Engineer: The target is a DUF2726 domain-containing protein from Shewanella: MGVNIKLNPEKIANKPVGFFNKLNSIAKGKYNILYGTTMDNIVDIDKTDKPEDAHKHLQHCHLDYVVVDDNSAVKLVITDPQHNTPENNEFIDHSLAEVGIKVIHLAKNQQCDESLIRNSLAA

The starting nanobody is: QVQLQESGGGLVQPGGSLRLSCAASGRLPSNYAASWFRQAPGKEREFVATAYIADGDTFYADSVQGRFTVSRDNAKNTVYLQMNSLKPEDTAVYYCAIAWQLSDGRAVTYWGQGTQVTVSS

The predicted pose of the binder on its target:
């Protein structure tokens, strides 16, 4: 069975615009936001016997928003748990905690406590 | 340089409780993540719990949710892990880790040497 691709405008139109605008407003003038990325785009593998498997795994760990400052320091990661398996959500949370990066999970309906975001970035 | 020392491990019966301490020496920033990990012989290191110090947010591995509580003493640079309703599966060496990011984006992580917890009937 072959794989062909086509554009799906409905996937673009269904992005949670309200939250994205809110996050941009909080970040305005201080931070940049990476949208729709994966763990392999923000971390390196330090040590492993199976580098190909580790890189592939990181590519499947989805990060909905990554907030970075002007020095490219990652200040906050925001995930929608529905975009990963439970096992990958745990891996993301645990791995980023190990390097001191805060992870916030979006609730159903793409909501989270705005004060939690502001507090995480104020620190 | 930061050094971490865990204490409070020991032998306990199933259903019992222990409180682990992680005392940090050296200068800590106002914001860091304090985490507990554990490793049983022959197994990979496993996440247990994290506290983010600046905002007090916490999260736990599913296997310990509701039984373990992470807390801190701001005055003593000490992080605690209260372990209740212990099971034989909780037997492991428990490690404390403290991490934060430098202004240039590099991560700094410090680890303790570990404290043994044994839950045996």
């Amino acid at each position: 069975m072959g794989v062909n691709i086509k554009l799906n405008p409905e996937k673009i139109a269904n992005k949670p615009v309200g939250f994205f605008n809110k996050l941009n407003s909080i970040a305005k003038g201080k931070y940049n936001i990476l949208y729709g990325t994966t763990m392999d785009n923000i971390v390196d593998i330090d040590k492993t016997d199976k580098p190909e498997d580790a890189h592939k795994h990181l590519q499947h760990c989805h990060l909905d928003y990554v907030v970075v400052d002007d020095n490219s320091a990652v200040k906050l990661v925001i995930t929608d748990p529905q975009h990963n398996t439970p096992e990958n959500n745990e891996f993301i949370d645990h791995s980023l905690a190990e390097v001191g990066i805060k992870v916030i999970h979006l609730a159903k309906n793409q909501q989270c406590d705005e004060s939690l975001i502001r507090n995480s970035l104020a620190a | 340089q930061v050094q971490l020392q865990e204490s409070g491990g020991g032998l306990v019966q199933p259903g019992g409780s222990l409180r682990l301490s992680c005392a940090a020496s050296g200068r800590l920033p106002s914001n860091y993540a304090a985490s507990w990990f554990r490793q049983a012989p022959g197994k990979e290191r496993e996440f247990v719990a994290t506290a983010y110090i600046a905002d007090g947010d916490t999260f736990y591995a599913d296997s310990v949710q509701g039984r373990f509580t992470v807390s801190r003493d701001n005055a003593k640079n000490t992080v605690y892990l209260q372990m209740n309703s212990l099971k034989p599966e909780d037997t492991a060496v428990y490690y404390c880790a403290i991490a934060w990011q430098l202004s240039d984006g590099r991560a700094v992580t410090y680890w303790g040497q570990g404290t043994q917890v044994t839950v045996s009937s």

Analyst: Every structure and outcome here is a computed view of the interface, not a laboratory measurement.

Engineer: Numbering each chain sequentially, is the binder mutation Leu102Gln an improvement over the starting design?

Analyst: Yes, a predicted improvement, and it becomes the parent for the next round. Leucine and glutamine at this CDR3 position both only graze target Ala73, and binder Tyr52 loses a hydrogen bond to the backbone of target Ile101. A polar side chain may suit this peripheral spot, but the contacts don't explain the gain.

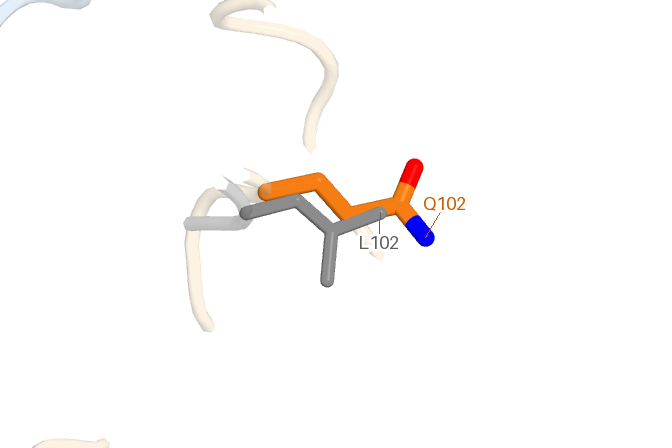
Leu102Gln, with the old side chain gray and the new one orange; target residues, blue in close-ups, are too distant to appear here. The close-ups each come from a single predicted structure, whose polar contacts are dashed; a bond that most other predictions lack is treated as absent in the text.

Engineer: If the parent acquires Ala99Gly, which way does binding move?

Analyst: Most likely far downward, so the alanine stays. Its methyl group in CDR3 rests against target Val99, and with glycine the binder has no reliable placement. Removing that hydrophobic contact while freeing the backbone may unsettle the loop.

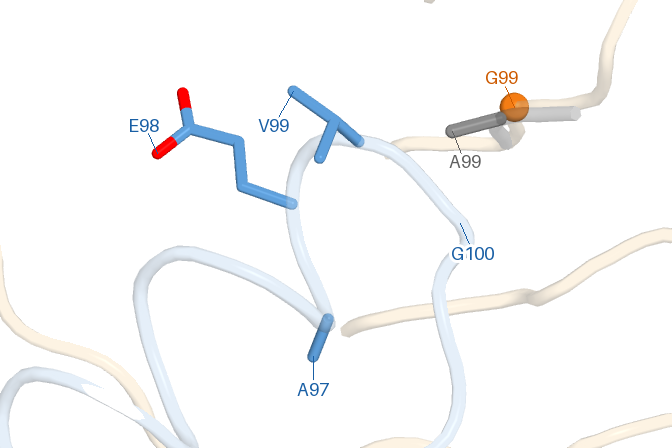
Ala99Gly overlaid on the parent's pose, with target Ala97, Glu98, Val99 and Gly100.

Engineer: Is Gln101Leu an upgrade over the parent?

Analyst: No, it's a large predicted downgrade. Gln101 in CDR3 hydrogen-bonds to the backbone of target Val74 and lies against target Ile101. Leucine is similar in size but its side chain cannot make that bond, which may be why the variant's binding mode is uncertain.

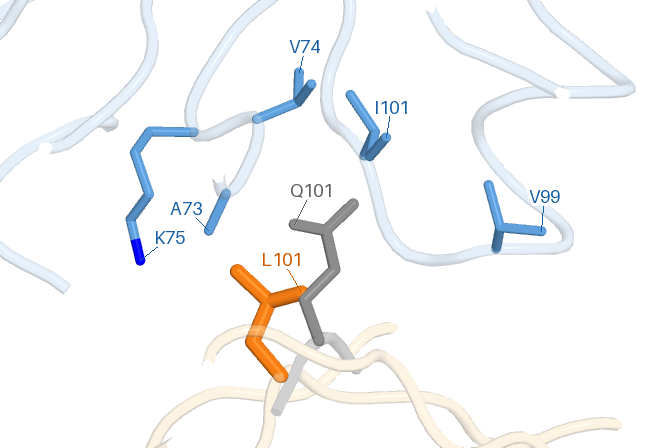
Gln101Leu overlaid on the parent's pose, near target Val74, Val99 and Ile101.

Engineer: Tighter or looser binding after Phe59Leu?

Analyst: Tighter, by prediction, and the mutation joins Leu102Gln in the parent. The phenylalanine in CDR2 lies against Asp93 and His94 on a target helix, while leucine keeps just the Asp93 contact. A smaller hydrophobic group may fit more comfortably beside the helix, though the contacts alone don't account for the gain.

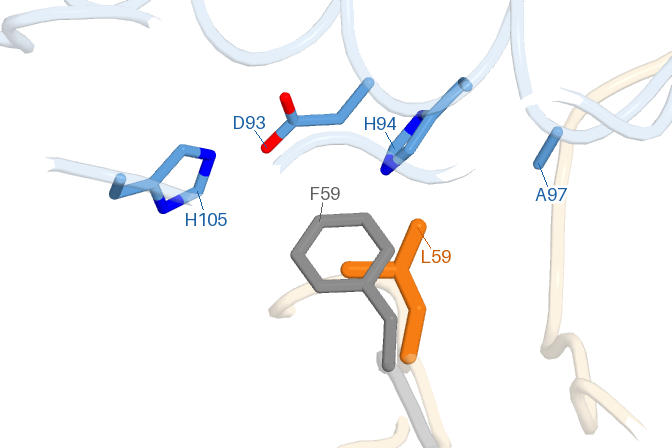
Phe59Leu beside target Asp93, His94, Ala97 and His105.

Engineer: Should Tyr52Phe be avoided?

Analyst: Not necessarily; it's predicted to be neutral, and the parent keeps tyrosine. This CDR2 ring leans on target Lys102, and phenylalanine holds that contact while also meeting target Ala97 and Ile101. The hydroxyl seems dispensable, or the added packing makes up for it.

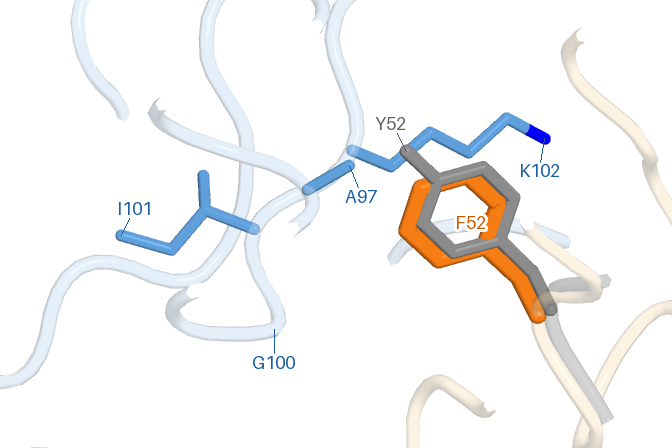
Tyr52Phe with target Ala97, Gly100, Ile101 and Lys102.

Engineer: Is Thr50Gly predicted to strengthen or weaken binding?

Analyst: It's predicted to weaken it greatly. Thr50 in CDR2 sits against target Ala97, whereas glycine makes no consistent contact with the target. Losing the side chain may leave a gap, and glycine also supports a beta strand less well than threonine does.

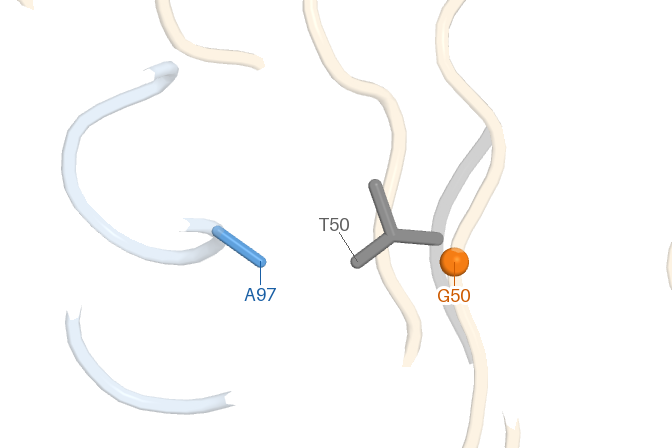
Thr50Gly next to target Ala97.

Engineer: Is Gln101Arg an improvement over the parent?

Analyst: No, it's a long step backward in predicted binding. Glutamine touches target Val74 and Ile101 and hydrogen-bonds to the Val74 backbone, while the arginine variant cannot be placed with confidence. Arginine can donate hydrogen bonds but is longer and charged. Taken with the leucine result, this suggests that both glutamine's size and its neutral amide matter.

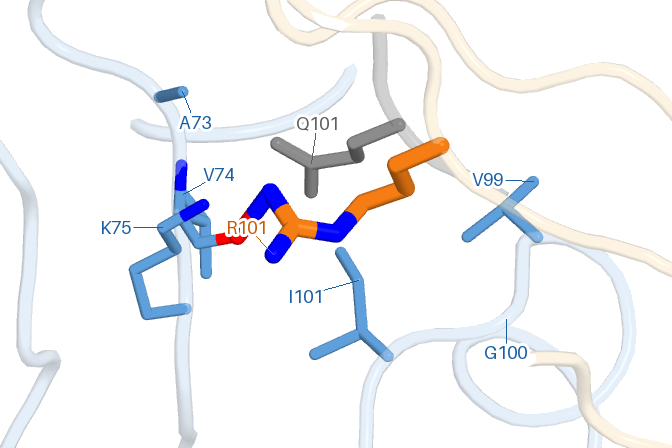
Gln101Arg among target Val74, Lys75, Val99 and Ile101.

Engineer: Suppose the parent takes on Ala99Tyr. Where does binding go?

Analyst: Steeply downward, by prediction. Alanine's contact with target Val99 gives way to a poorly defined complex, probably because there is no room for a ring. Since glycine also fares badly, the position appears to need a side chain, but a small one.

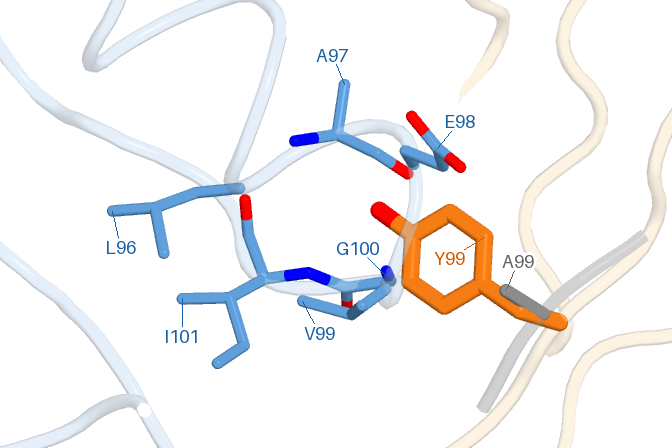
Ala99Tyr superimposed on the parent's pose, with target residues Leu96 through Ile101.

Engineer: Would Thr109Tyr be an upgrade?

Analyst: No, it's a severe downgrade in the modelling. Thr109 in CDR3 hydrogen-bonds to the backbone of target Glu98, and with tyrosine no dependable arrangement emerges. Tyrosine carries its hydroxyl much farther from the main chain, so it probably cannot make the same close-range bond.

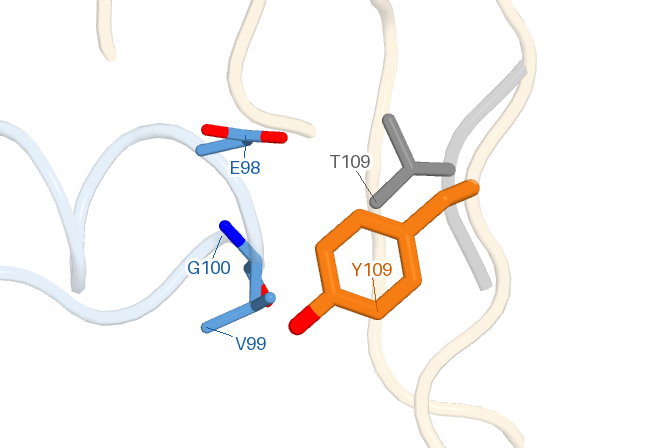
Thr109Tyr overlaid on the parent's pose, with target Glu98, Val99 and Gly100.

Engineer: Does Ser35Leu make binding tighter or looser?

Analyst: Much looser, as computed. Ser35, at the end of CDR1, only brushes target Ala97, yet leucine leaves the binder's position on the target in doubt. There is little direct contact to lose, so the likelier cause is added bulk in a confined space.

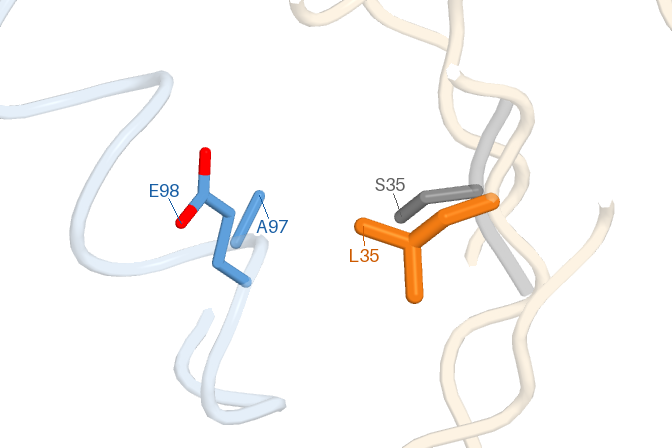
Ser35Leu near target Ala97 and Glu98.

Engineer: Should Thr50Trp be avoided?

Analyst: Yes, predicted binding drops sharply. Threonine fits against target Ala97, but the tryptophan variant finds no convincing way to sit on the target. The indole probably crowds the helix. With glycine also far worse, a modest side chain seems best suited here.

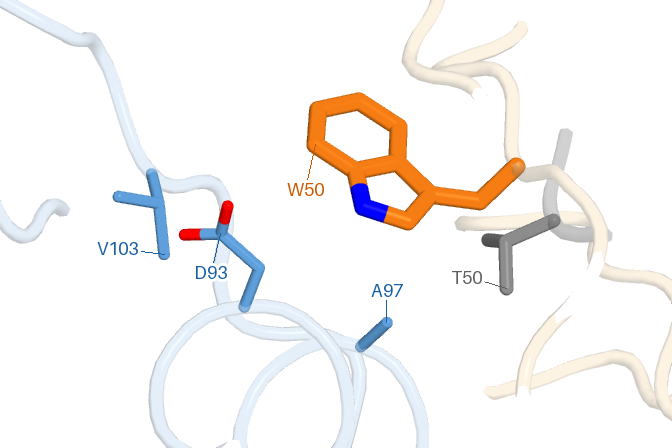
Thr50Trp with target Asp93, Ala97 and Val103.

Engineer: Is Asp104Ser expected to strengthen or weaken binding?

Analyst: Neither; predicted binding stays about the same, and the parent keeps aspartate. Both residues at this CDR3 position make only glancing contact with target Asn71, so the negative charge appears to contribute little.

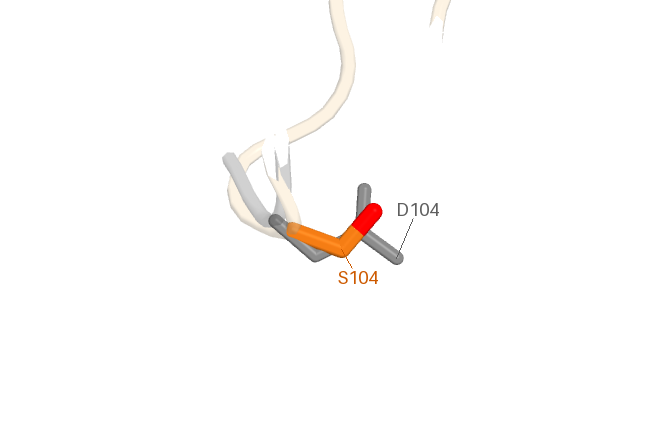
Asp104Ser, with no target residue near enough to be drawn.

Engineer: Does Asn31Lys improve on the parent?

Analyst: Yes, it's a predicted improvement, carried forward with Leu102Gln and Phe59Leu. Asparagine in CDR1 rests on the target's last residue, Ala123, while lysine hydrogen-bonds to the backbone of target Ala122. A flexible, positive side chain may suit the exposed carbonyls at the chain's end.

Contacts shift elsewhere too. Binder Phe37 now meets target His94 and Ala97, and binder Arg45 gains a backbone hydrogen bond with that histidine. Binder Asp62 is no longer close to the like-charged target Glu90. Meanwhile, binder Thr50 loses touch with target Ala97, and binder Asp55 loses its hydrogen bond to target Ser120. The gain may owe something to this broader resettling.

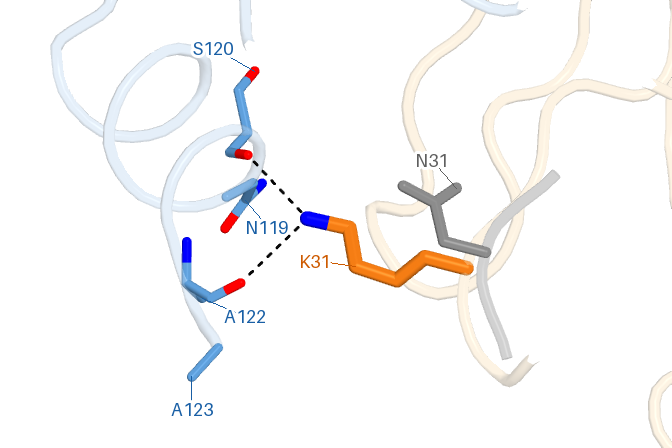
Asn31Lys with target Asn119, Ser120, Ala122 and Ala123.

Engineer: If this new parent acquires Lys31Arg, which direction does binding move?

Analyst: Downward, by prediction, so lysine stays. Arginine still touches target Ala122, but its hydrogen bond goes to the backbone of target Asn119. The contacts that binder Phe37 and Arg45 gained last round disappear, and binder Asp62 is again near target Glu90. Binder Thr50 regains target Ala97 and binder Ser103 makes a backbone hydrogen bond with target Asn71, apparently without compensating. Positive charge alone doesn't seem to be enough.

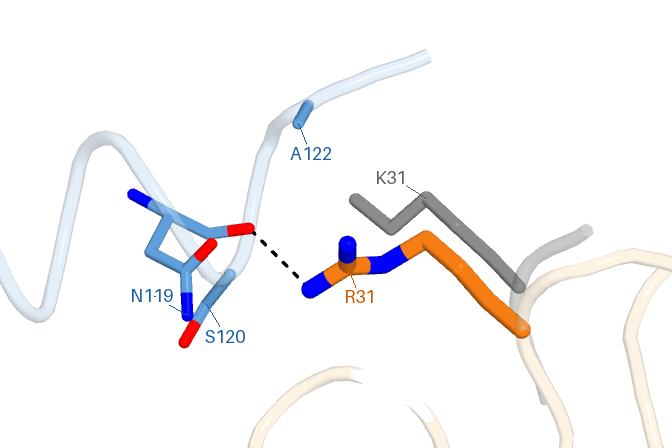
Lys31Arg beside target Asn119, Ser120 and Ala122.

Engineer: Is Tyr52Arg an upgrade over the parent?

Analyst: No, it's a major predicted downgrade. In this parent, Tyr52 lies along target Lys102 and hydrogen-bonds to the backbone of target Val103. With arginine, the modelled complex is unreliable. The mutation removes the ring and puts a positive charge near that lysine, and either could hurt.

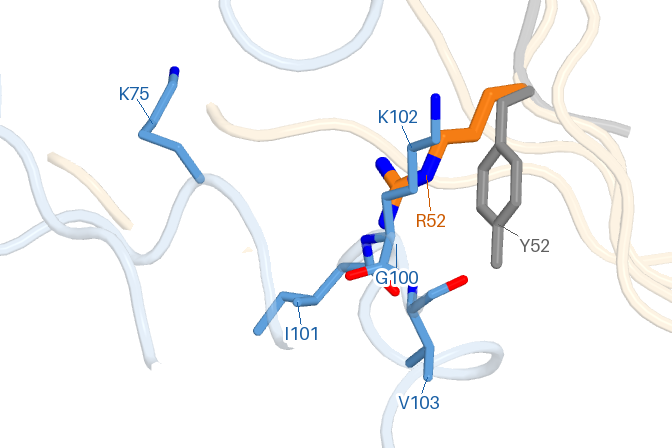
Tyr52Arg superimposed on the parent's pose, near target Lys75, Ile101, Lys102 and Val103.

Engineer: Tighter or looser after Tyr52Asn?

Analyst: Far looser, according to the prediction. Tyrosine's contacts with target Lys102 and Val103 again give way to an uncertain placement. Asparagine is uncharged, so repulsion cannot explain both losses. Because phenylalanine is tolerated in the earlier round, the aromatic ring looks like the important feature.

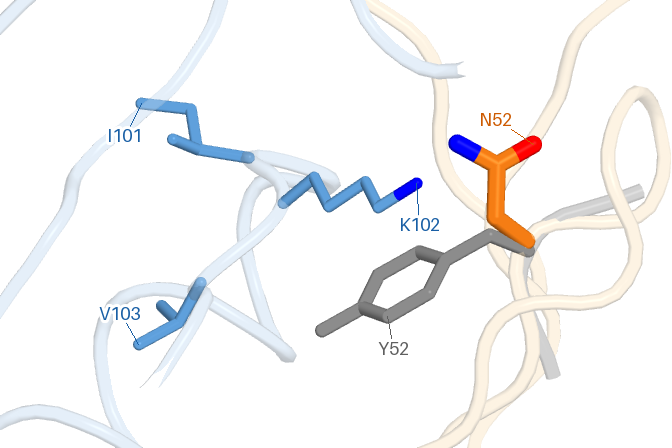
Tyr52Asn overlaid on the parent's pose, with target Ile101, Lys102 and Val103.

Engineer: Is Asp55Lys a mutation to avoid?

Analyst: Yes, expected binding falls a long way, and the parent is unchanged. Asp55 in CDR2 forms a salt bridge with target Lys102, and meets target Asn119 through packing and a backbone hydrogen bond. Lysine merely skims target Lys75, Asn119 and Ser120, and binder Asp57 loses contact with target Leu116. Reversing the charge probably turns attraction to target Lys102 into repulsion.

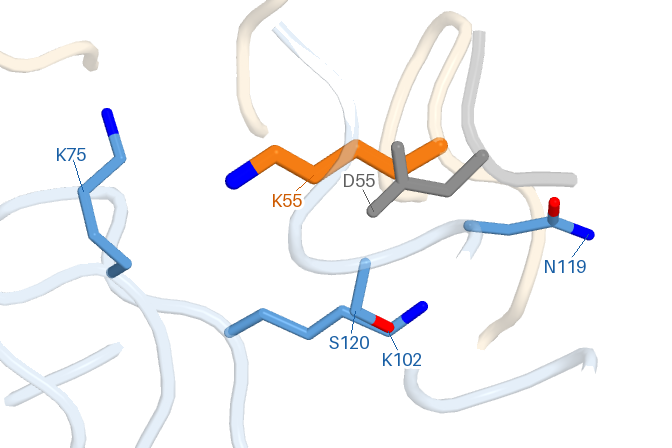
Asp55Lys with target Lys75, Lys102, Asn119 and Ser120.

Engineer: Which design comes out best overall?

Analyst: Asn31Lys/Phe59Leu/Leu102Gln, which is predicted to bind far better than the start and has a confidently modelled interface. Its sequence is: QVQLQESGGGLVQPGGSLRLSCAASGRLPSKYAASWFRQAPGKEREFVATAYIADGDTLYADSVQGRFTVSRDNAKNTVYLQMNSLKPEDTAVYYCAIAWQQSDGRAVTYWGQGTQVTVSS

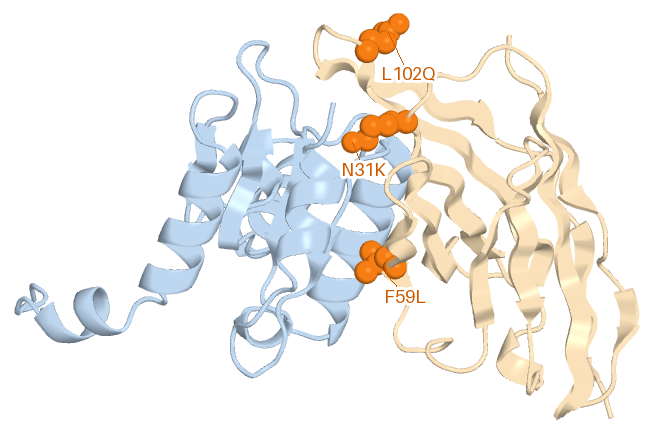
The final complex, with the target pale blue, the binder pale orange and the Asn31Lys/Phe59Leu/Leu102Gln side chains as orange spheres.

Engineer: What does this target want from a binder?

Analyst: The predictions favor a close fit along the target's stretch from Asp93 to Val103. Binder framework residues Phe37, Phe47 and Trp111 cover its helix, and Arg45 forms a salt bridge with target Glu98, though no round tests these positions. Nearby, the binder does best with compact side chains: Ser35, Thr50, Ala99 and Thr109.

Around target Lys102, the predictions favor an aromatic ring at binder position 52 and a negative charge at 55, with binder Asp57 also pairing with that lysine. Hydrogen bonds to the target backbone come from Lys31, Gln101 and Thr109, where side-chain reach seems to matter. Leucine is preferred to phenylalanine at binder position 59 and glutamine to leucine at 102, for less clear reasons, while 104 accepts aspartate or serine.

On the binder, the predictions argue against bulky residues at 35, 50, 99 and 109, glycine at 50 or 99, leucine or arginine at 101, arginine in place of Lys31, losing the ring at 52, and a positive charge at 55.